How can an antibody grip a patch of strands, loops and helix where oily side chains mingle with hydroxyls and charges? The oily groups favor burial, while polar groups need partners to replace the water they lose. The patch here belongs to a phage protein from Emmerichvirinae, and the binder is an antibody Fv.

Target: MKIKYVNYNYIPVDFHGICLIVPYKFKDGWVAMNDGGTVFAFINRPHSSLGYWLDDKPGFDTETIATVETDIPWCDTIVRVMK

Starting Fv: VH: QVQLTESGPGLVAPSQSLSITCTVSGFSVTDYNFHWVRQPPGKGLEWLVVILTNGKILYNSALKSRLSISKDNSKSQVFLKMNSLQTDDTAMYYCARELGTFYWGQGTTLTVSS VL: DIELTQSPATLSVTPGDSVSLSCRASQSVYDILHWYQQKSHESPRLLIKYASESVSGIPSRFSGSGSGTDFTLSINSVETEDFGMYFCQQIHSAPVTFGGGTKLEIK

Predicted starting complex, target first:
């Protein structure tokens, strides 16, 4: 049995083995964790520096998703929401 | 137009204190990190301090006891203070705004001479 | 602290030559390494960001490569205005550190 989702407000993302729920507007975006464990969603692929992730392109939008405790270095955490 | 302009005393005697002001225009001071960096004549760049957007301050540990940084959002100004100046503090002093990469001011020269 | 070691200290070349400048980090900075040019009595000018990303207004003869600990700035067909100092900078973690520089000079 296969499910094809239609008109959802949120979508799941596999964040290093943890299922996080992100708003649908980030479907083609990224999720990354800053140093200290706060996870954000980004419309565009973010850059990183000084322990945090940045999306500084025109028209950017970001949202706080979760706080995560993990041994994964913050620089290694970026994942695509879909695909 | 984005602009950062440093202003300071130019010449200071040893053991005195330095105060340098970075005046910014063309952007909101609350949206960026601000760094201070110095360059002694004919030498490389030495990072001093940053004030992050959330107010957290990170220092060059070798200079931490002598440095302070603050900002006044209403005046669009960032301040560097350094105590107990010695002749080897003679350098060009730069402020830079940062959100991943530096945007540098023009710099101001400090000479510490007896 | 992350030490950046640039080599060579000096490069003497003729205009039209192609050159490569090395920057090595004492530990991984991922791609969070930037390249700057500095002429006498001027502020640093950003050439390449995030190891290899181009910067608007910078001639295409400048390119960067590398990740982790080994980074290279390449200048294809050096022009007379390219002579000066070149620095790498890491901003992966505090303290922000700079390489000691490579001087590019006319042979």
């Amino acid at each position: 049995m296969k499910i094809k989702y239609v008109n959802y407000n949120y979508i799941p993302v596999d964040f290093h083995g943890i299922c996080l729920i992100v708003p649908y507007k980030f479907k083609d975006g990224w999720v990354a964790m800053n140093d200290g464990g706060t996870v954000f969603a980004f419309i565009n692929r973010p850059h990183s520096s000084l322990g945090y992730w940045l999306d500084d392109k025109p028209g950017f939008d970001t949202e706080t998703i979760a706080t995560v405790e993990t041994d994964i270095p913050w620089c290694d955490t970026i994942v695509r929401v879909m695909k | 137009q984005v602009q950062l302009t440093e202003s300071g005393p130019g010449l200071v005697a040893p053991s005195q204190s330095l105060s340098i002001t970075c005046t910014v225009s063309g952007f909101s001071v609350t949206d960026y990190n601000f760094h201070w960096v110095r360059q002694p004549p004919g030498k490389g760049l030495e990072w001093l301090v940053v004030i992050l957007t959330n107010g957290k301050i990170l220092y060059n540990s070798a200079l931490k006891s002598r440095l302070s940084i603050s900002k006044d959002n209403s005046k669009s100004q960032v301040f560097l203070k350094m105590n107990s100046l010695q002749t080897d503090d003679t350098a060009m002093y730069y402020c830079a705004r940062e959100l991943g990469t530096f945007y540098w001011g023009q710099g101001t020269t400090l000479t510490v001479s007896s | 602290d992350i030490e950046l070691t640039q080599s060579p200290a000096t490069l003497s070349v003729t205009p039209g030559d192609s050159v490569s400048l090395s920057c090595r980090a004492s530990q991984s900075v991922y791609d969070i390494l930037h390249w700057y040019q500095q002429k006498s009595h001027e502020s640093p000018r950003l050439l390449i960001k995030y190891a290899s990303e181009s910067v608007s207004g910078i001639p295409s003869r400048f390119s960067g490569s590398g990740s982790g600990t080994d980074f290279t700035l390449s200048i294809n067909s050096v022009e007379t205005e390219d002579f000066g100092m070149y620095f790498c900078q890491q901003i992966h973690s505090a303290p922000v550190t700079f390489g000691g520089g490579t001087k590019l000079e006319i042979k």

Every structure and binding outcome here is computed, with nothing measured. Numbering is sequential along each chain, and each variant is built on the current lead, initially the starting Fv.

## Variant 1

Q: Light-chain Tyr30 contacts target Cys75 and Asp76, and Ile32 rests on target Ser48 and Ser49. Heavy-chain Leu52 and light-chain Ala94 graze target Leu50. Do heavy-chain p.Leu52Phe and light-chain p.Tyr30Met, p.Ile32Tyr and p.Ala94Arg tighten or loosen the modelled complex?

A: They loosen it, leaving no reliable pose. Crowding or the loss of Tyr30's hydrogen bond could be responsible.

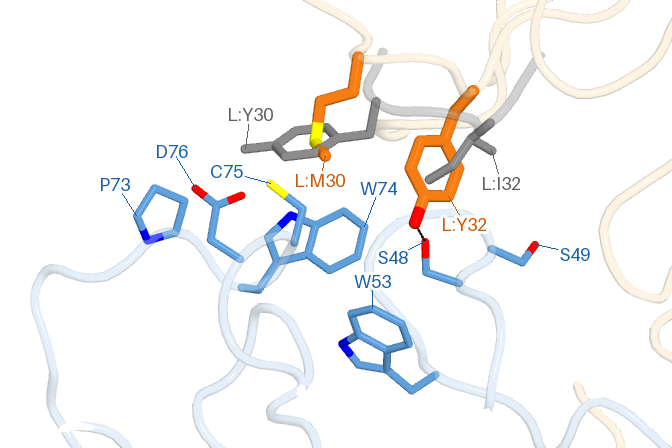
Light-chain p.Ile32Tyr and p.Tyr30Met near target Ser48, Ser49, Cys75 and Asp76, with old side chains gray, new ones orange and target residues blue. Here and below, any dashes link polar atoms that lie close in one sampled model; the text counts only contacts that most of the models share.

## Variant 2

Q: Heavy-chain Glu98 hydrogen-bonds to target Ser49 and Tyr52. Light-chain Tyr50 meets target His47, and Ile91 meets target Ser49 and Leu50. After heavy-chain p.Glu98Asn and light-chain p.Tyr50Phe and p.Ile91Asn, is the binder predicted to attach better?

A: No, less well. Its placement is uncertain, and no mutation can be singled out.

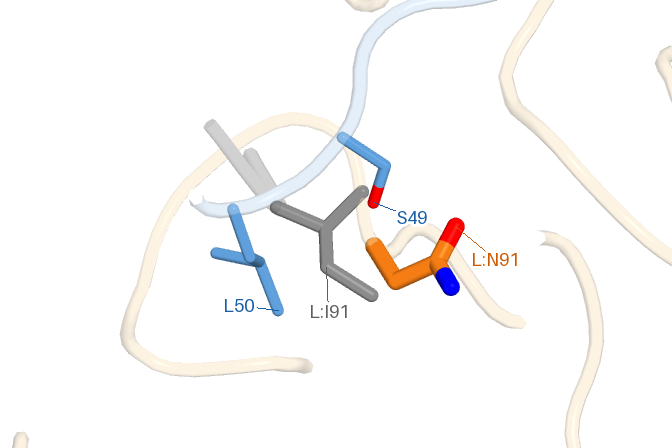
Light-chain p.Ile91Asn beside target Ser49 and Leu50.

## Variant 3

Q: Heavy-chain p.Glu98Arg alone replaces that partner of target Ser49 and Tyr52. Does predicted binding match, exceed or fall short of the current lead's?

A: It falls far short, with no dependable pose. The two target hydroxyls probably suit a carboxylate acceptor better than a long, positive donor.

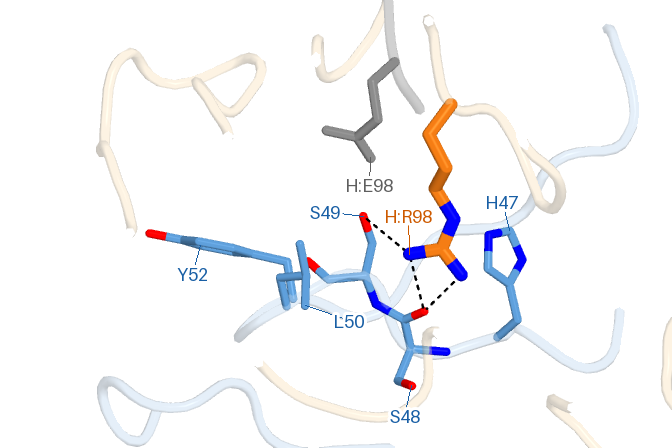
Heavy-chain p.Glu98Arg near target Ser49 and Tyr52.

## Variant 4

Q: Light-chain Ser93 only brushes target Leu50. Does p.Ser93Arg tighten or loosen the modelled complex?

A: Neither appreciably, so it is not kept. Arginine skims target Leu50 and Trp74, and light-chain His92 gains contact with target Cys75. Position 93 seems peripheral.

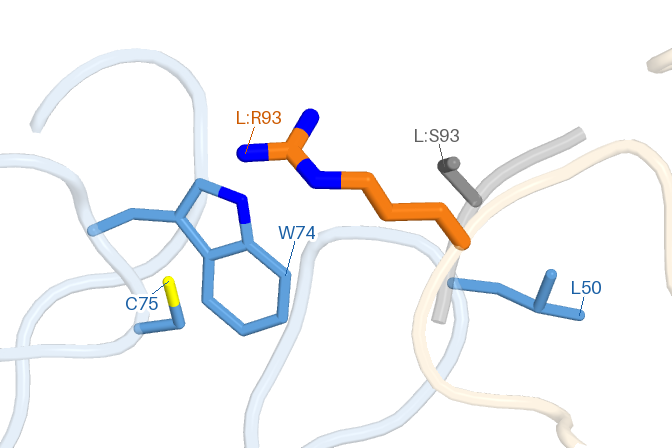
Light-chain p.Ser93Arg near target Leu50, Trp74 and Cys75.

## Variant 5

Q: Light-chain His92 shares a backbone hydrogen bond with target Leu50. After p.His92Glu, is attachment expected to improve?

A: No, it weakens, and the pose is unresolved. A carboxylate may be unwelcome near target Leu50 and Trp74.

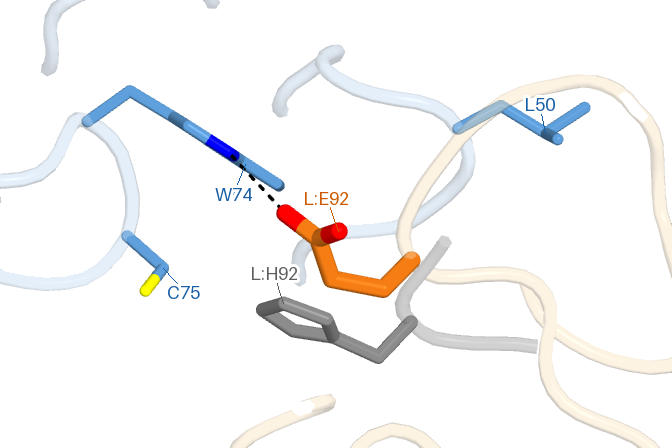
Light-chain p.His92Glu near target Leu50, Trp74 and Cys75.

## Variant 6

Q: Heavy-chain p.Asn33Asp and p.Glu98Phe replace hydrogen-bond partners of target Tyr52. Light-chain p.Tyr30Asn and p.Tyr50Asp replace rings against target Cys75 and His47. Is computed binding retained, exceeded or reduced?

A: It is reduced, without a trustworthy pose. Losing both rings and Glu98 together obscures the cause.

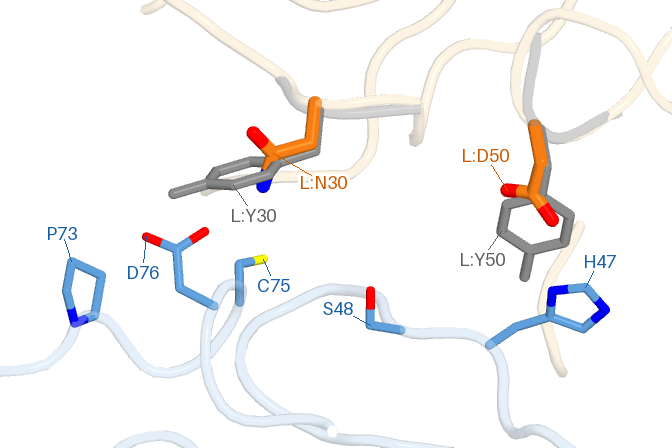
Light-chain p.Tyr30Asn and p.Tyr50Asp, overlaid on the earlier design's pose, near target His47, Cys75 and Asp76.

## Variant 7

Q: Heavy-chain Asn33 hydrogen-bonds to target Tyr52. Does p.Asn33Trp tighten or loosen the modelled complex?

A: It tightens it, and becomes the current lead. The indole spreads across target Ser49, Leu50, Tyr52 and Leu54, likely burying enough oily surface to outweigh the lost bond. Light-chain Tyr50 gains a hydrogen bond to target Ser48's backbone, while His92 loses its backbone bond.

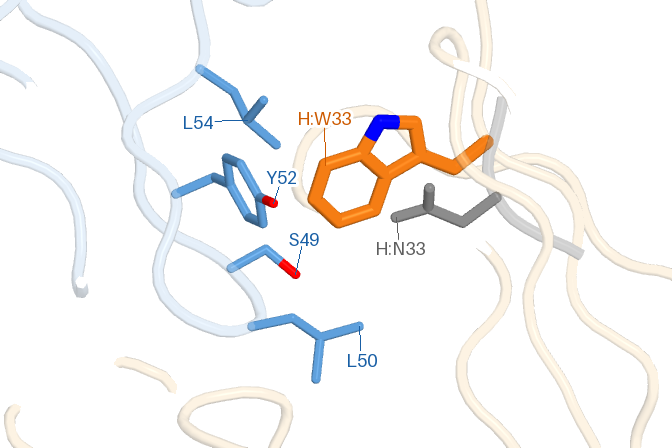
Heavy-chain p.Asn33Trp beside target Ser49, Leu50, Tyr52 and Leu54.

## Variant 8

Q: Heavy-chain Leu99 now lies against target Asp56. After p.Leu99Arg, is the binder predicted to attach better?

A: Yes, and the mutation is kept. Arginine forms a salt bridge with target Asp55, hydrogen-bonds to its backbone and lines target Lys57 and Pro58. Its own backbone bonds to target His47. Reach and hydrogen-bond donors plausibly suit this polar stretch.

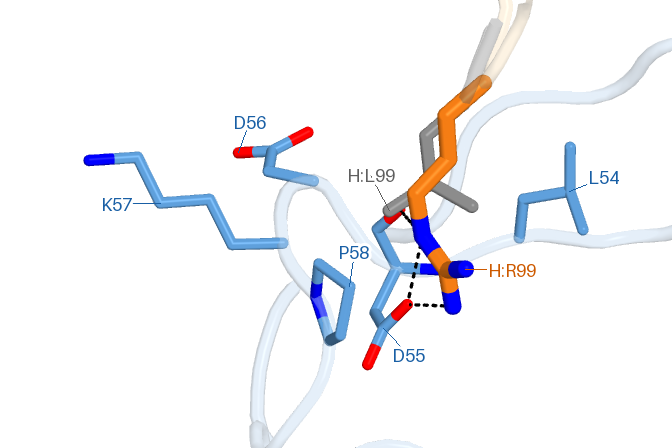
Heavy-chain p.Leu99Arg beside target Asp55, Asp56, Lys57 and Pro58.

## Variant 9

Q: Heavy-chain Arg99 holds target Asp55, Gly100 skims target His47, Ser49 and Leu54, and light-chain Ile91 meets target Leu50. With heavy-chain p.Arg99Lys and p.Gly100Arg and light-chain p.Ile91Trp, does predicted binding match, exceed or fall short of the current lead's?

A: It falls far short, and no convincing pose emerges. Added bulk may obstruct the fit, although lysine also offers fewer hydrogen bonds.

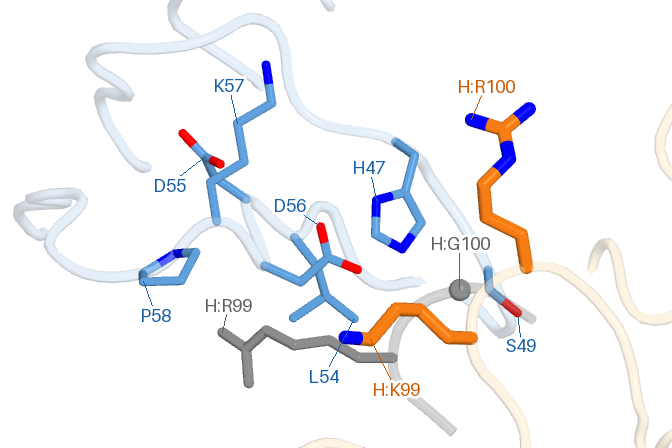
Heavy-chain p.Arg99Lys and p.Gly100Arg near target His47, Leu54 and Asp55.

## Variant 10

Q: Heavy-chain Lys56 grazes target Tyr52, while Leu58 and Thr101 lack lasting contacts. Light-chain His92 brushes target Leu50, Gly51, Trp74 and Cys75. Do heavy-chain p.Lys56Asn, p.Leu58Phe and p.Thr101Ile with light-chain p.His92Leu tighten or loosen the modelled complex?

A: They loosen it. Yet Leu92 meets target Trp74 and makes backbone bonds with target Leu50 and Gly51, so the contacts leave the decline unexplained.

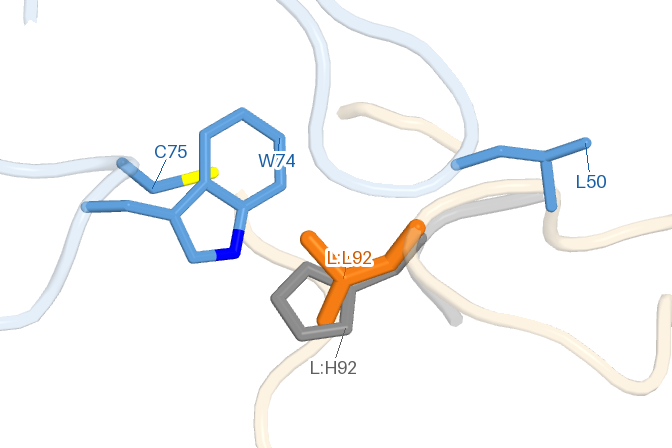
Light-chain p.His92Leu beside target Leu50, Trp74 and Cys75.

## Variant 11

Q: Light-chain Ile91 touches target Leu50 and bonds to it backbone to backbone. After p.Ile91Val, is attachment expected to improve?

A: No, it is about as before, and the current lead stays. Valine preserves both interactions, suggesting the extra carbon is dispensable. Heavy-chain Arg99 loses contact with target Lys57.

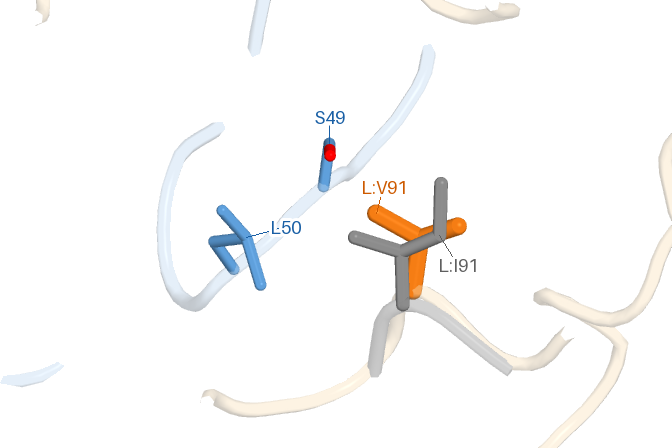
Light-chain p.Ile91Val beside target Ser49 and Leu50.

## Variant 12

Q: Heavy-chain Lys56 grazes target Tyr52, light-chain Tyr30 holds target Cys75 and Asp76, and Ile91 meets target Leu50. With heavy-chain p.Lys56Leu and light-chain p.Tyr30Leu and p.Ile91Asn, is computed binding retained, exceeded or reduced?

A: It is reduced. Asn91 adds a hydrogen bond to target Ser49 but stops packing against Leu50. Leu30 loses target Asp76, and light-chain Ile32 loses target Trp74. These losses may outweigh the gain.

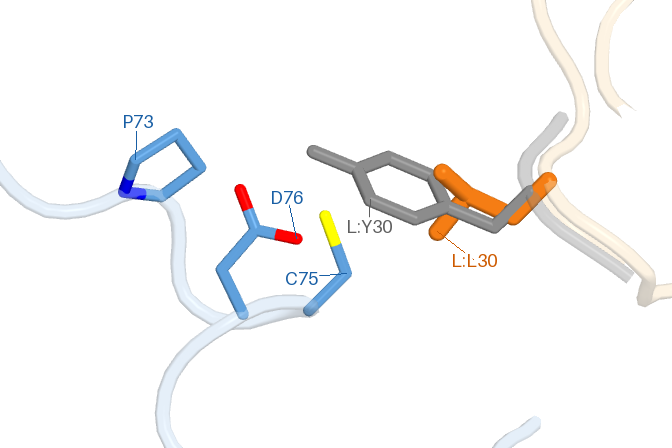
Light-chain p.Tyr30Leu near target Pro73, Cys75 and Asp76.

## Variant 13

Q: Light-chain Tyr30 holds target Cys75 and Asp76, Ile32 meets target Ser48 and Trp74, His92 brushes the site, and Val55 makes no lasting contact. Do p.Tyr30Trp, p.Ile32Asp, p.Val55Leu and p.His92Leu in this chain tighten or loosen the modelled complex?

A: They tighten it, and all are kept. Trp30 retains the hydrogen bond to target Asp76 and reaches Pro73. Asp32 bonds to target Ser48, and Leu92 repeats its variant 10 contacts. Heavy-chain Lys56 bonds to target Tyr52, though Arg99's salt bridge disappears. Broader packing and new hydrogen bonds probably share the credit.

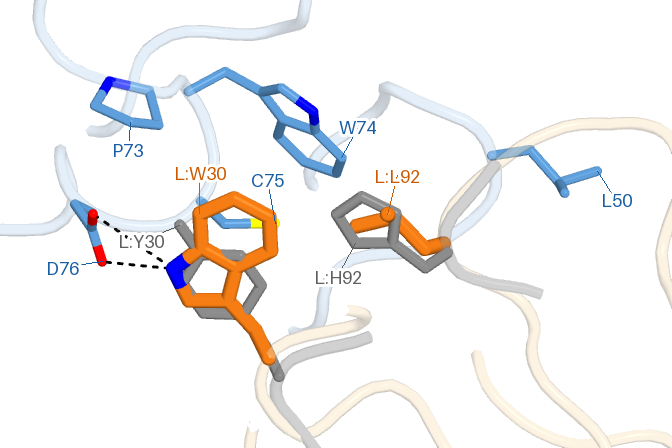
Light-chain p.Tyr30Trp and p.His92Leu beside target Leu50, Pro73, Trp74 and Asp76.

## Variant 14

Q: Heavy-chain Phe102 has no lasting contact, light-chain Ile91 meets target Ser49 and Leu50, and Ser93 brushes target Leu50. After heavy-chain p.Phe102Tyr and light-chain p.Ile91Val and p.Ser93Thr, is the binder predicted to attach better?

A: Yes, and it becomes the current lead. Val91 keeps its backbone bond, while Tyr102 and Thr93 only skim the target. Heavy-chain Leu58 now meets target Leu50, and Gly100's backbone bonds to target His47, suggesting an indirect improvement in fit.

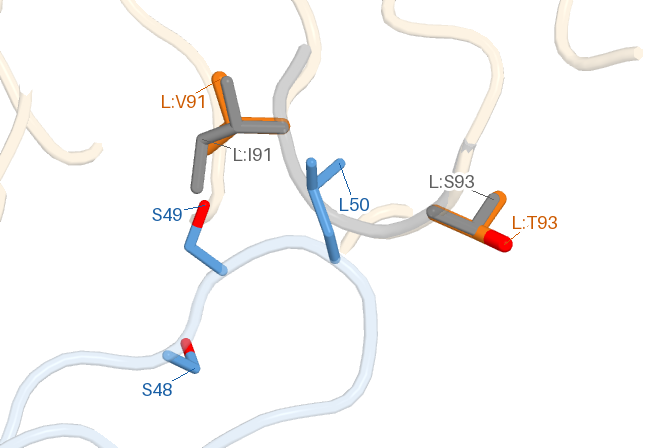
Light-chain p.Ile91Val and p.Ser93Thr near target Ser48, Ser49 and Leu50.

## Variant 15

Q: Heavy-chain Arg99 spans target His47 to Pro58. Light-chain Tyr50 holds target His47 and Ser48, Leu92 holds target Leu50, Gly51 and Trp74, and Thr93 brushes target Leu50. With heavy-chain p.Arg99Pro and light-chain p.Tyr50Pro, p.Leu92Phe and p.Thr93Ile, does predicted binding match, exceed or fall short of the current lead's?

A: It falls far short. Pro99 touches only target Leu54, Pro50 loses steady contact, and the backbone bonds of Phe92 and heavy-chain Gly100 vanish. The short, rigid prolines plausibly contribute.

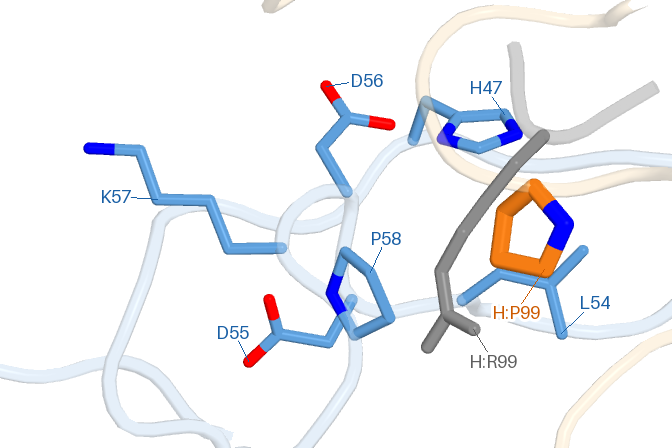
Heavy-chain p.Arg99Pro near target His47, Leu54, Asp55 and Pro58.

## What the target wants

Variant 14 is best overall, with a confidently modelled interface and predicted binding far better than the starting Fv's.

Final Fv: VH: QVQLTESGPGLVAPSQSLSITCTVSGFSVTDYWFHWVRQPPGKGLEWLVVILTNGKILYNSALKSRLSISKDNSKSQVFLKMNSLQTDDTAMYYCARERGTYYWGQGTTLTVSS VL: DIELTQSPATLSVTPGDSVSLSCRASQSVWDDLHWYQQKSHESPRLLIKYASESLSGIPSRFSGSGSGTDFTLSINSVETEDFGMYFCQQVLTAPVTFGGGTKLEIK

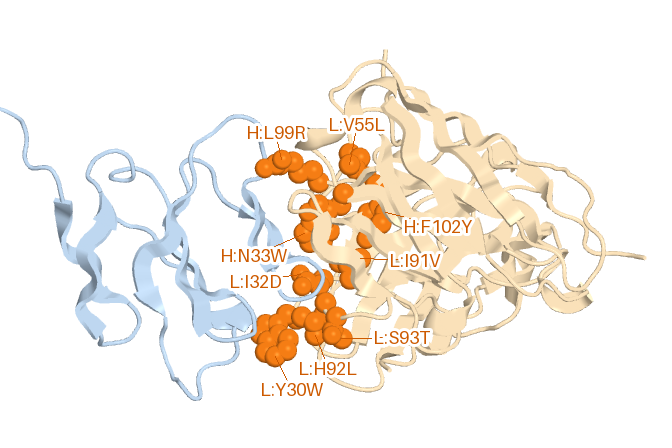
The final complex, with the target pale blue, the binder pale orange and side chains differing from the start as orange spheres.

The predictions most clearly favor a broad aromatic at heavy-chain 33, covering target Leu50, Tyr52 and Leu54, and arginine at heavy-chain 99, reaching target Asp55's backbone and Pro58.

With less direct evidence, they favor a hydrogen-bonding aromatic at light-chain 30 for target Cys75 and Asp76, aspartate at 32 for target Ser48, and tyrosine at 50 for target His47 and Ser48. Valine or isoleucine at light-chain 91 and leucine at 92 accommodate backbone pairing with target Leu50 and Gly51.

They disfavor arginine replacing heavy-chain Glu98, and glutamate at light-chain 92. Bulk at heavy-chain 100 or light-chain 91 and proline at heavy-chain 99 or light-chain 50 also look risky, although these appear only alongside other mutations.